The target is a DUF952 domain-containing protein from Endogonaceae.

Target sequence: MPEPVPSPAHLFKIILPSPQLLKSSPGTVFPPAPLDVASGYIHFSTAAQTPVTAERFFADSSEIWVLKVRYAGEVKDKTRWEGVVHKEDGNAGIEYFPHVYGDFRMKDVSDVAKLTKNAQNVWVFPDGWLE

Starting binder sequence: NELEKEMKKLLDKVLSRDFSDEIKKVFRKLKKKVAELLREDKEEQAMYAFDRYAQELQNLAEEKEGEDDSDEYDEAISLLFSIIKEFVRLMRQ

The two are predicted to dock like this:
């Protein structure tokens, strides 16, 4: 499905711990990953997509940080909801991801969750934090 | 799968270089994950694997800043960026 209805309040980006990033000024442009540069847009996830992405691609990490980015103003204006074809159990499907065509700044980050896995090796998000 | 074969070829070239075991371990994990995803035709998801392991390599490079072997980490990052650019180019053909 394209952009969710109602529009999400936030987009999410999973990173490995980066203490230097959290010390940067509010006006600092978030440094795009090499993949973001090569793609021409910054890869974000919805609240629903974030736990799946963490489990699928960060399973071998001991700690991750999740940036909560306000989906408003320039960030919202630069967002395209683009379909990504994937196959699960032999079936093809299209999942829509928010791609931000341009920069965002640390002031756009409303919160950061620093996560470790529970005893069952699952990433645990604070209650009500993924919204 | 032609994209899988090409990506494995490029990653194998890095693994054949005289890099430290720490660097090679990152590229082996990346190769395994990317090969798995591309075998399943999950091209966009393979992009996330590249992103995940690029972050790991950058963090390692940051830890090695100012050490005698810090230059090899910069070189490895440059090679990974080149592979990522080629992956995106081929994915879009």
């Amino acid at each position: 499905m394209p952009e969710p209805v109602p529009s999400p309040a936030h987009l999410f980006k999973i990173i490995l711990p980066s203490p230097q990033l959290l010390k940067s000024s509010p006006g600092t442009v978030f440094p795009p990953a090499p993949l973001d540069v090569a793609s021409g847009y910054i890869h974000f996830s919805t609240a629903a997509q974030t736990p799946v992405t963490a489990e699928r691609f960060f399973a071998d990490s001991s700690e991750i940080w999740v940036l909560k980015v306000r989906y408003a103003g320039e960030v919202k204006d630069k967002t395209r909801w683009e379909g990504v074809v994937h196959k699960e159990d032999g079936n093809a499907g299209i999942e829509y991801f928010p791609h931000v065509y341009g920069d965002f700044r640390m002031k756009d980050v409303s919160d950061v969750a620093k996560l470790t896995k529970n005893a069952q090796n699952v990433w645990v998000f604070p209650d009500g934090w993924l919204e | 799968n032609e994209l899988e074969k090409e990506m494995k070829k490029l990653l194998d070239k890095v693994l054949s270089r005289d890099f430290s075991d720490e660097i090679k371990k990152v590229f082996r994990k990346l190769k395994k994950k990317v090969a798995e995803l591309l075998r399943e035709d999950k091209e966009e998801q393979a992009m996330y694997a590249f992103d995940r392991y690029a972050q790991e390599l950058q963090n390692l490079a940051e830890e090695k800043e100012g050490e005698d072997d810090s230059d090899e980490y910069d070189e490895a990052i440059s090679l990974l960026f080149s592979i990522i650019k080629e992956f995106v180019r081929l994915m879009r053909q």

All structures and binding effects described here were predicted by computation, and none was measured.

The first round made the substitution M47H in the binder's third helix, where methionine lay against the target's L35 and H43. Predicted affinity was essentially unchanged. Histidine reached the same residues, suggesting that it could stand in for methionine without offering more. The starting design was kept.

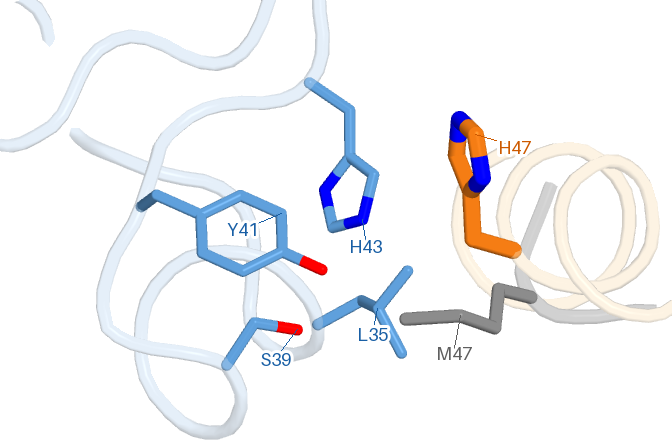
M47H near target L35, S39, Y41 and H43, with the old side chain in gray, the new one in orange and target residues in blue. The close-ups each come from a single predicted structure, whose polar contacts are dashed; a bond that most other predictions lack is treated as absent in the text.

Round two tried D51M, one turn along that helix, where aspartate rested on target L35. Predicted binding was weaker. Methionine left L35 for target A33 and F58, and binder E44 lost touch with target V84. The longer side chain may have fitted poorly beside L35, and it was dropped.

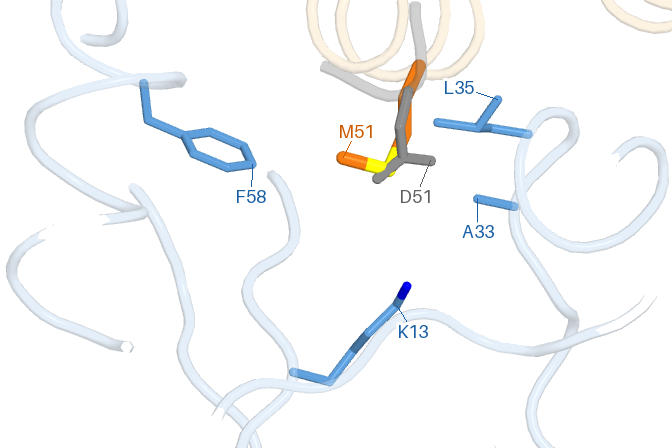
D51M with target K13, A33, L35 and F58.

In round three, A49G removed a third-helix methyl group that only grazed target F57. The prediction hardly moved. Glycine was just as remote from F57, so there was probably little to lose, and alanine stayed.

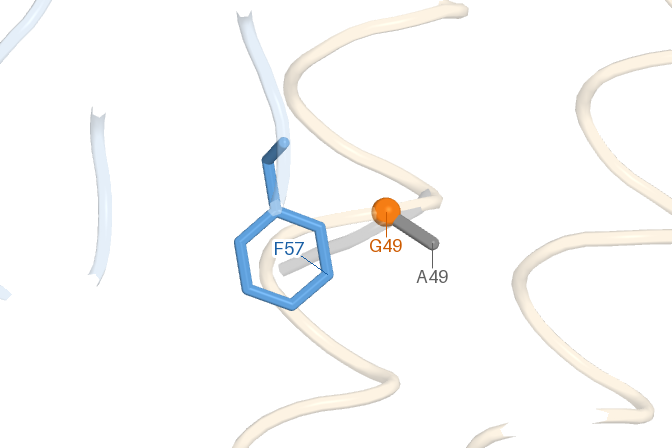
A49G beside target F57.

Round four turned to the fourth helix with R92H. The arginine lay along target S39 and hydrogen-bonded to its backbone. Computed binding remained about the same. Histidine made no lasting contact with the target, which implied that the arginine's interactions at this edge were worth little. The substitution was not adopted.

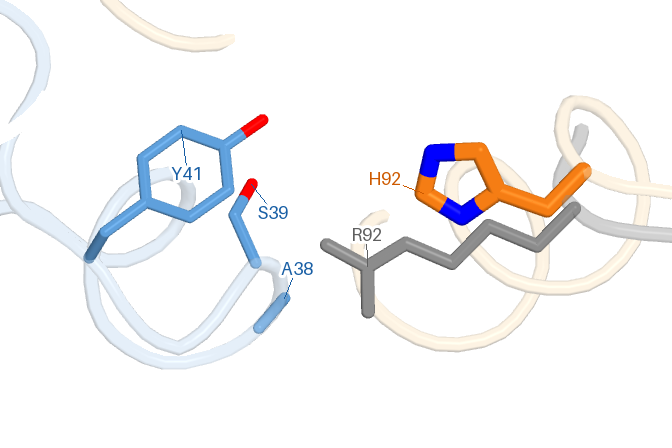
R92H near target A38, S39 and Y41.

Q45H, in round five, replaced a third-helix glutamine that hydrogen-bonded to target R56 and touched F57. The variant came out level in the prediction. Histidine kept the F57 contact without the hydrogen bond, so that bond appeared dispensable. Glutamine remained.

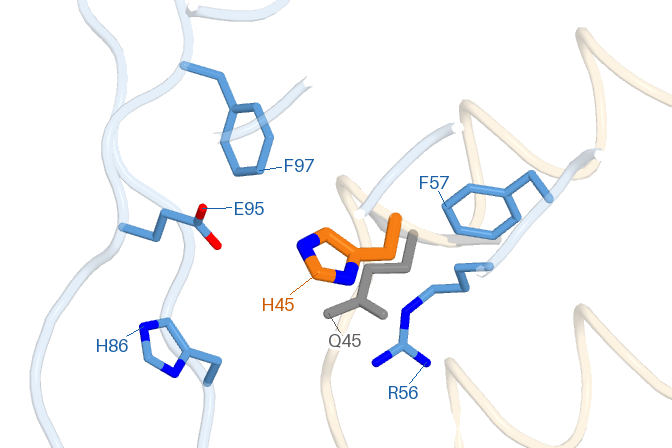
Q45H with target R56, F57, H86 and F97.

Round six tested N59Y farther along the third helix, where asparagine merely brushed target L16 and P17. Predicted affinity neither rose nor fell appreciably. Tyrosine settled against L16, but this contact was perhaps too peripheral to matter, and it was not kept.

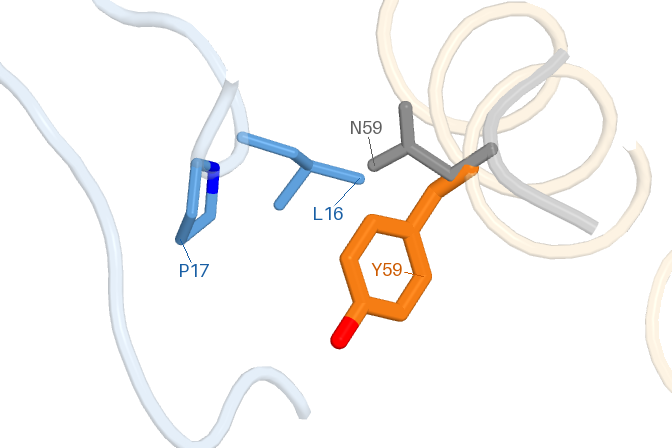
N59Y near target L16 and P17.

Round seven introduced Y48W in the third helix, where tyrosine sat among the target's aromatic H43, F57 and F97. Predicted affinity rose. Tryptophan retained those neighbors and also reached target T53, so its larger ring system probably filled the site more completely. This became the best design so far.

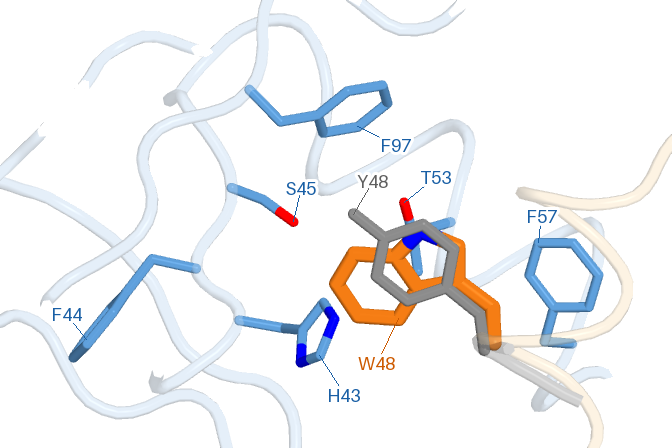
Y48W among target H43, T53, F57 and F97.

Round eight applied N59L to that design, in which the asparagine hydrogen-bonded to the backbone of target P17. The computed effect was negligible. Leucine traded the bond for contact with target L16 and was set aside. As with tyrosine, hydrophobic contact from this position seemed to bring no net benefit.

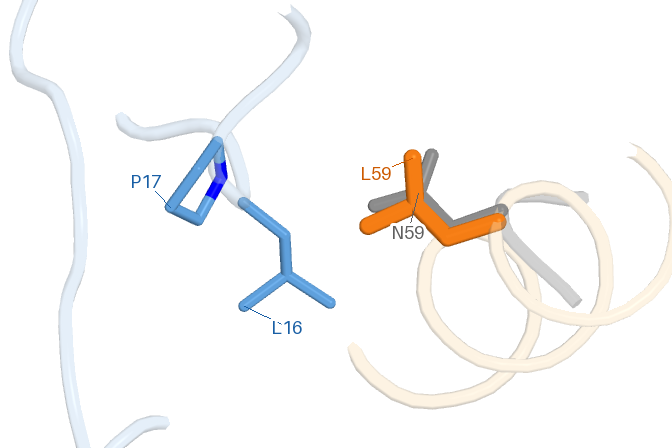
N59L beside target L16 and P17.

Round nine combined K85R+V88Y in the fourth helix. The valine nestled against target A38, which the lysine scarcely reached. The pair was computed to be unfavorable. Arginine stayed at the margin, while tyrosine touched target A38 and S39 and hydrogen-bonded to Y41. Meanwhile, binder R92 lost target S39 and binder W48 lost target F97. The bulky ring may have disturbed the fit, although the two effects could not be separated. Neither substitution was retained.

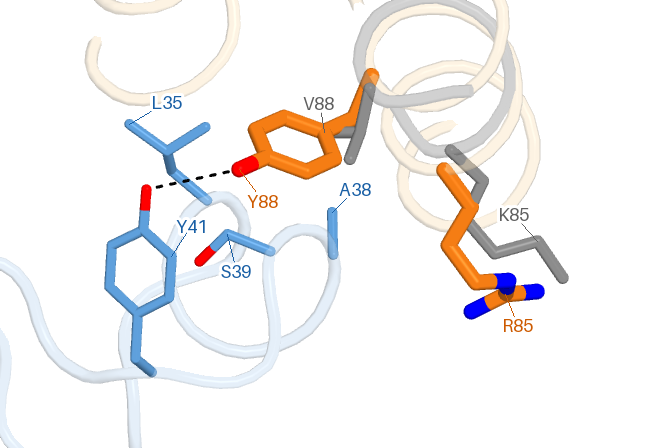
K85R+V88Y with target L35, A38, S39 and Y41.

In round ten, D51M+I84W altered two residues that both touched target L35. The aspartate also lay near the like-charged target D36, and the fourth-helix isoleucine also met target P34. Predicted binding was far weaker. No reliable bound structure emerged, so contacts could not explain the loss. D51M had already been unfavorable alone, and tryptophan may have added crowding, but its share was unknown. The pair was discarded.

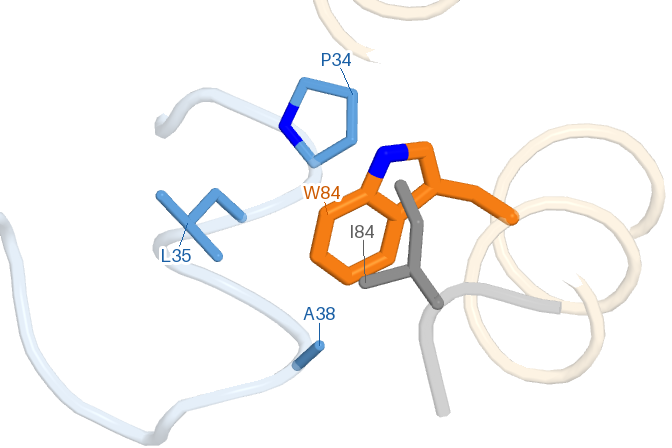
I84W near target P34, L35 and A38.

Round eleven made K42H in the loop before the third helix, where lysine had only a glancing contact with target E88. Predicted affinity held steady. Histidine was similarly distant, just skimming target K87, which suggested that this position contributed little. Lysine stayed.

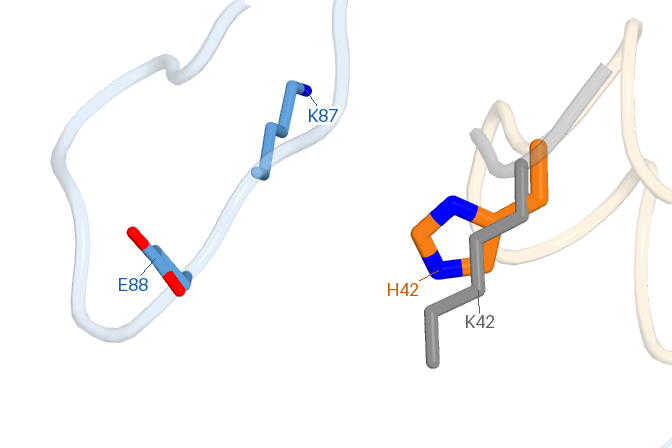
K42H near target K87 and E88.

V88A, in round twelve, shortened the valine that rested on target A38. It came out behind in the prediction. Alanine had no consistent target contact, and binder W48 slipped away from target T53 and F97. Valine was kept, since its branched side chain probably supplied support that a methyl group could not.

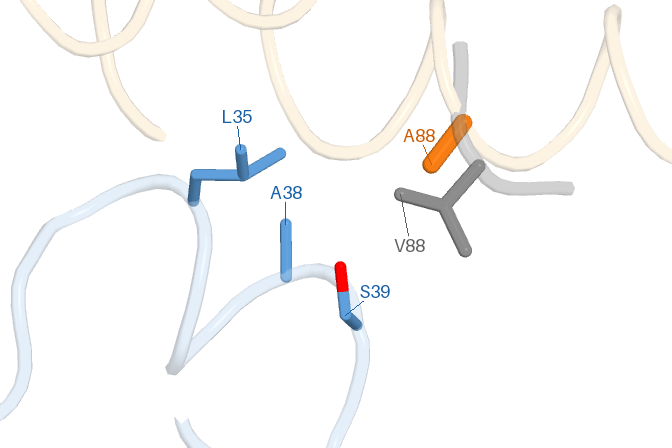
V88A with target L35, A38 and S39.

Round thirteen paired Q55F+V88F. The third-helix glutamine touched target I15 and L16 and hydrogen-bonded to the L16 backbone, while the valine met target A38. Predicted affinity fell sharply. The binder shifted on the target, with its F55 keeping only contact with L16 and its F88 moving onto L35 and S39. Either ring could have been responsible, though both designs with an aromatic residue at 88 had now fared worse. The best design so far still carried Y48W alone.

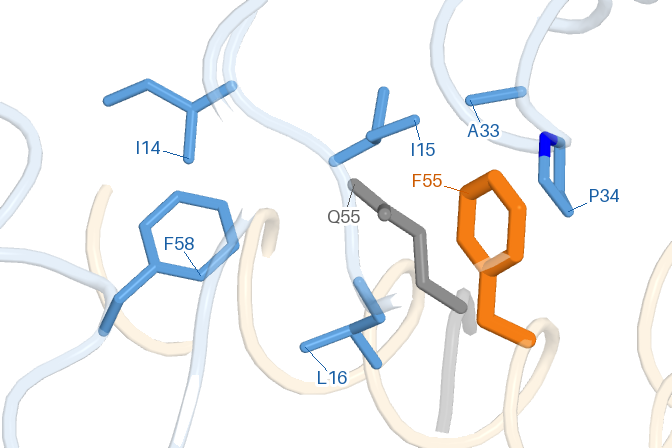
Q55F with target I15, L16, P34 and F58.

Round fourteen tried R52N in the third helix. The arginine lay against target F57 and F58, hydrogen-bonded to the F57 backbone and S61, and formed a salt bridge with D60. The substitution was predicted to stabilize the complex. Asparagine preserved the backbone bond and the F58 contact, while binder K33 took over the salt bridge to target D60. A shorter side chain may have held the useful interactions at a lower cost in flexibility and burial of charge. R52N was carried forward, even though binder W48 no longer reached target T53 or F97.

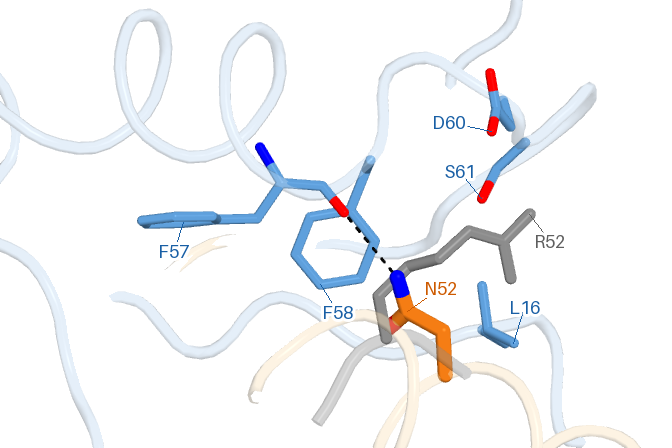
R52N with target L16, F57, F58, D60 and S61.

Round fifteen made D51S on this new background, where aspartate touched target L35 and hydrogen-bonded to its backbone. Predicted binding was stronger. Serine did both jobs, probably without the penalty of placing a charge against a leucine and near target D36. Methionine had also removed the charge, but it was longer and could not make a comparable hydrogen bond. D51S joined the best design so far.

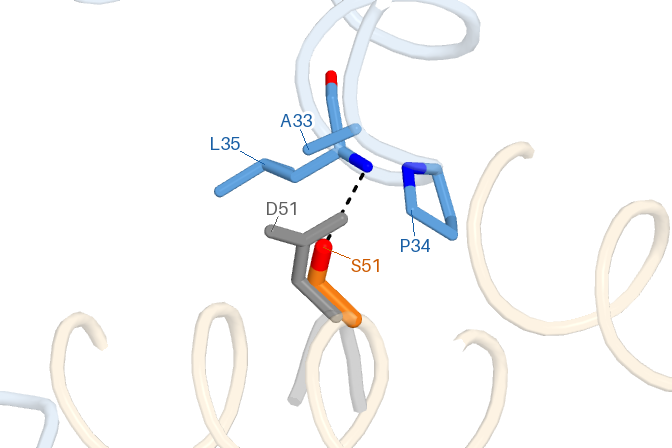
D51S beside target A33, P34 and L35.

Round sixteen revisited Q45H, with the glutamine now lying against target R56 and F57. The prediction showed no real difference. Histidine kept those contacts and added a hydrogen bond to the R56 backbone. Since losing a bond here had also been neutral, hydrogen bonding from this position seemed unimportant, and glutamine was retained.

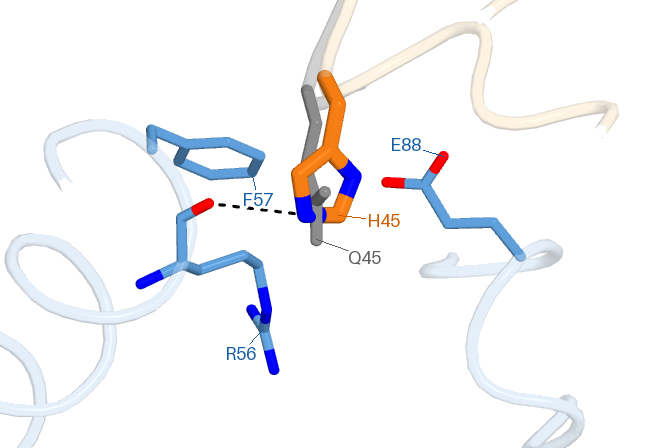
Q45H with target R56, F57 and E88.

Round seventeen brought M47E+A54I to the third helix, where methionine touched target L35 and alanine touched target P34. The pair came out ahead in the prediction. Each new side chain kept the same partner, and binder Q55 and I84 also came into contact with P34. Fuller hydrophobic enclosure of the proline was a plausible reason, but neither substitution was tested alone, so the gain belonged to the pair. Both were kept.

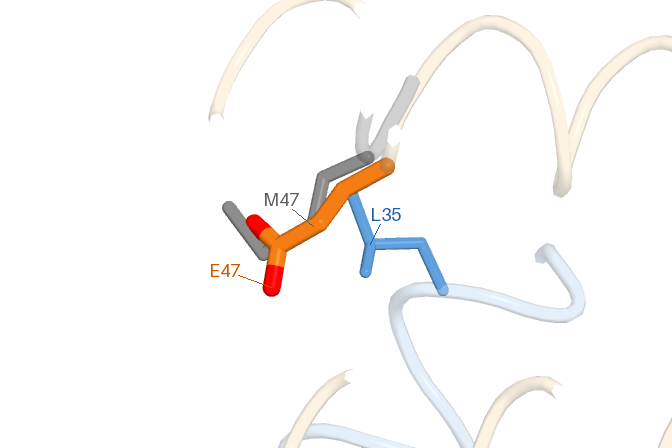
M47E beside target L35.

The best design overall carried M47E+Y48W+D51S+R52N+A54I. Its predicted binding was far stronger than that of the starting design, and its interface was modelled with confidence.

Final binder sequence: NELEKEMKKLLDKVLSRDFSDEIKKVFRKLKKKVAELLREDKEEQAEWAFSNYIQELQNLAEEKEGEDDSDEYDEAISLLFSIIKEFVRLMRQ

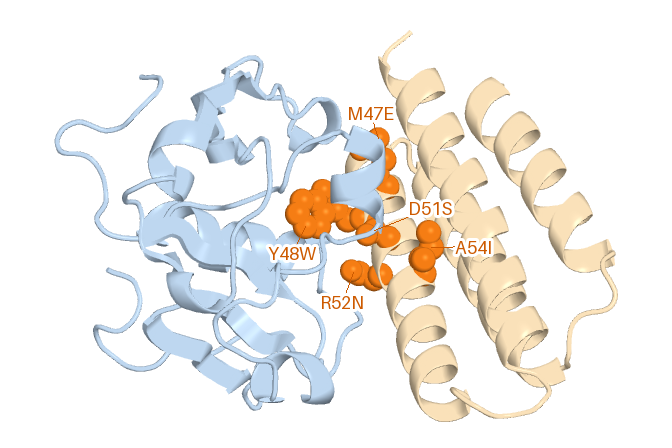
The final complex, with the target in pale blue, the binder in pale orange and side chains that differ from the start as orange spheres.

The predictions favored a binder whose third helix spanned the target's aromatic patch and its P34 and L35, supported by the fourth helix. Binder position 48 suited a large aromatic residue, with tryptophan finally lying against target L35, H43, F57 and F58. Positions 51 and 52 suited compact, uncharged polar residues, serine and asparagine, that hydrogen-bonded to the backbones of target L35 and F57. Binder I54, F81 and I84 formed a hydrophobic surround for target P34, with I54 favored in combination with E47. Binder Q55 bridged target L16 and P34, V88 supplied a medium-sized branched contact with target A38, and K33 paired with target D60.

The predictions argued against methionine at 51, alanine at 88, and the combinations that put large rings at 55, 84 or 88. The substitutions tried at 42, 45, 49, 59 and 92 made little computed difference, so close fit in the center of the interface appeared to matter more than added contacts at its edges.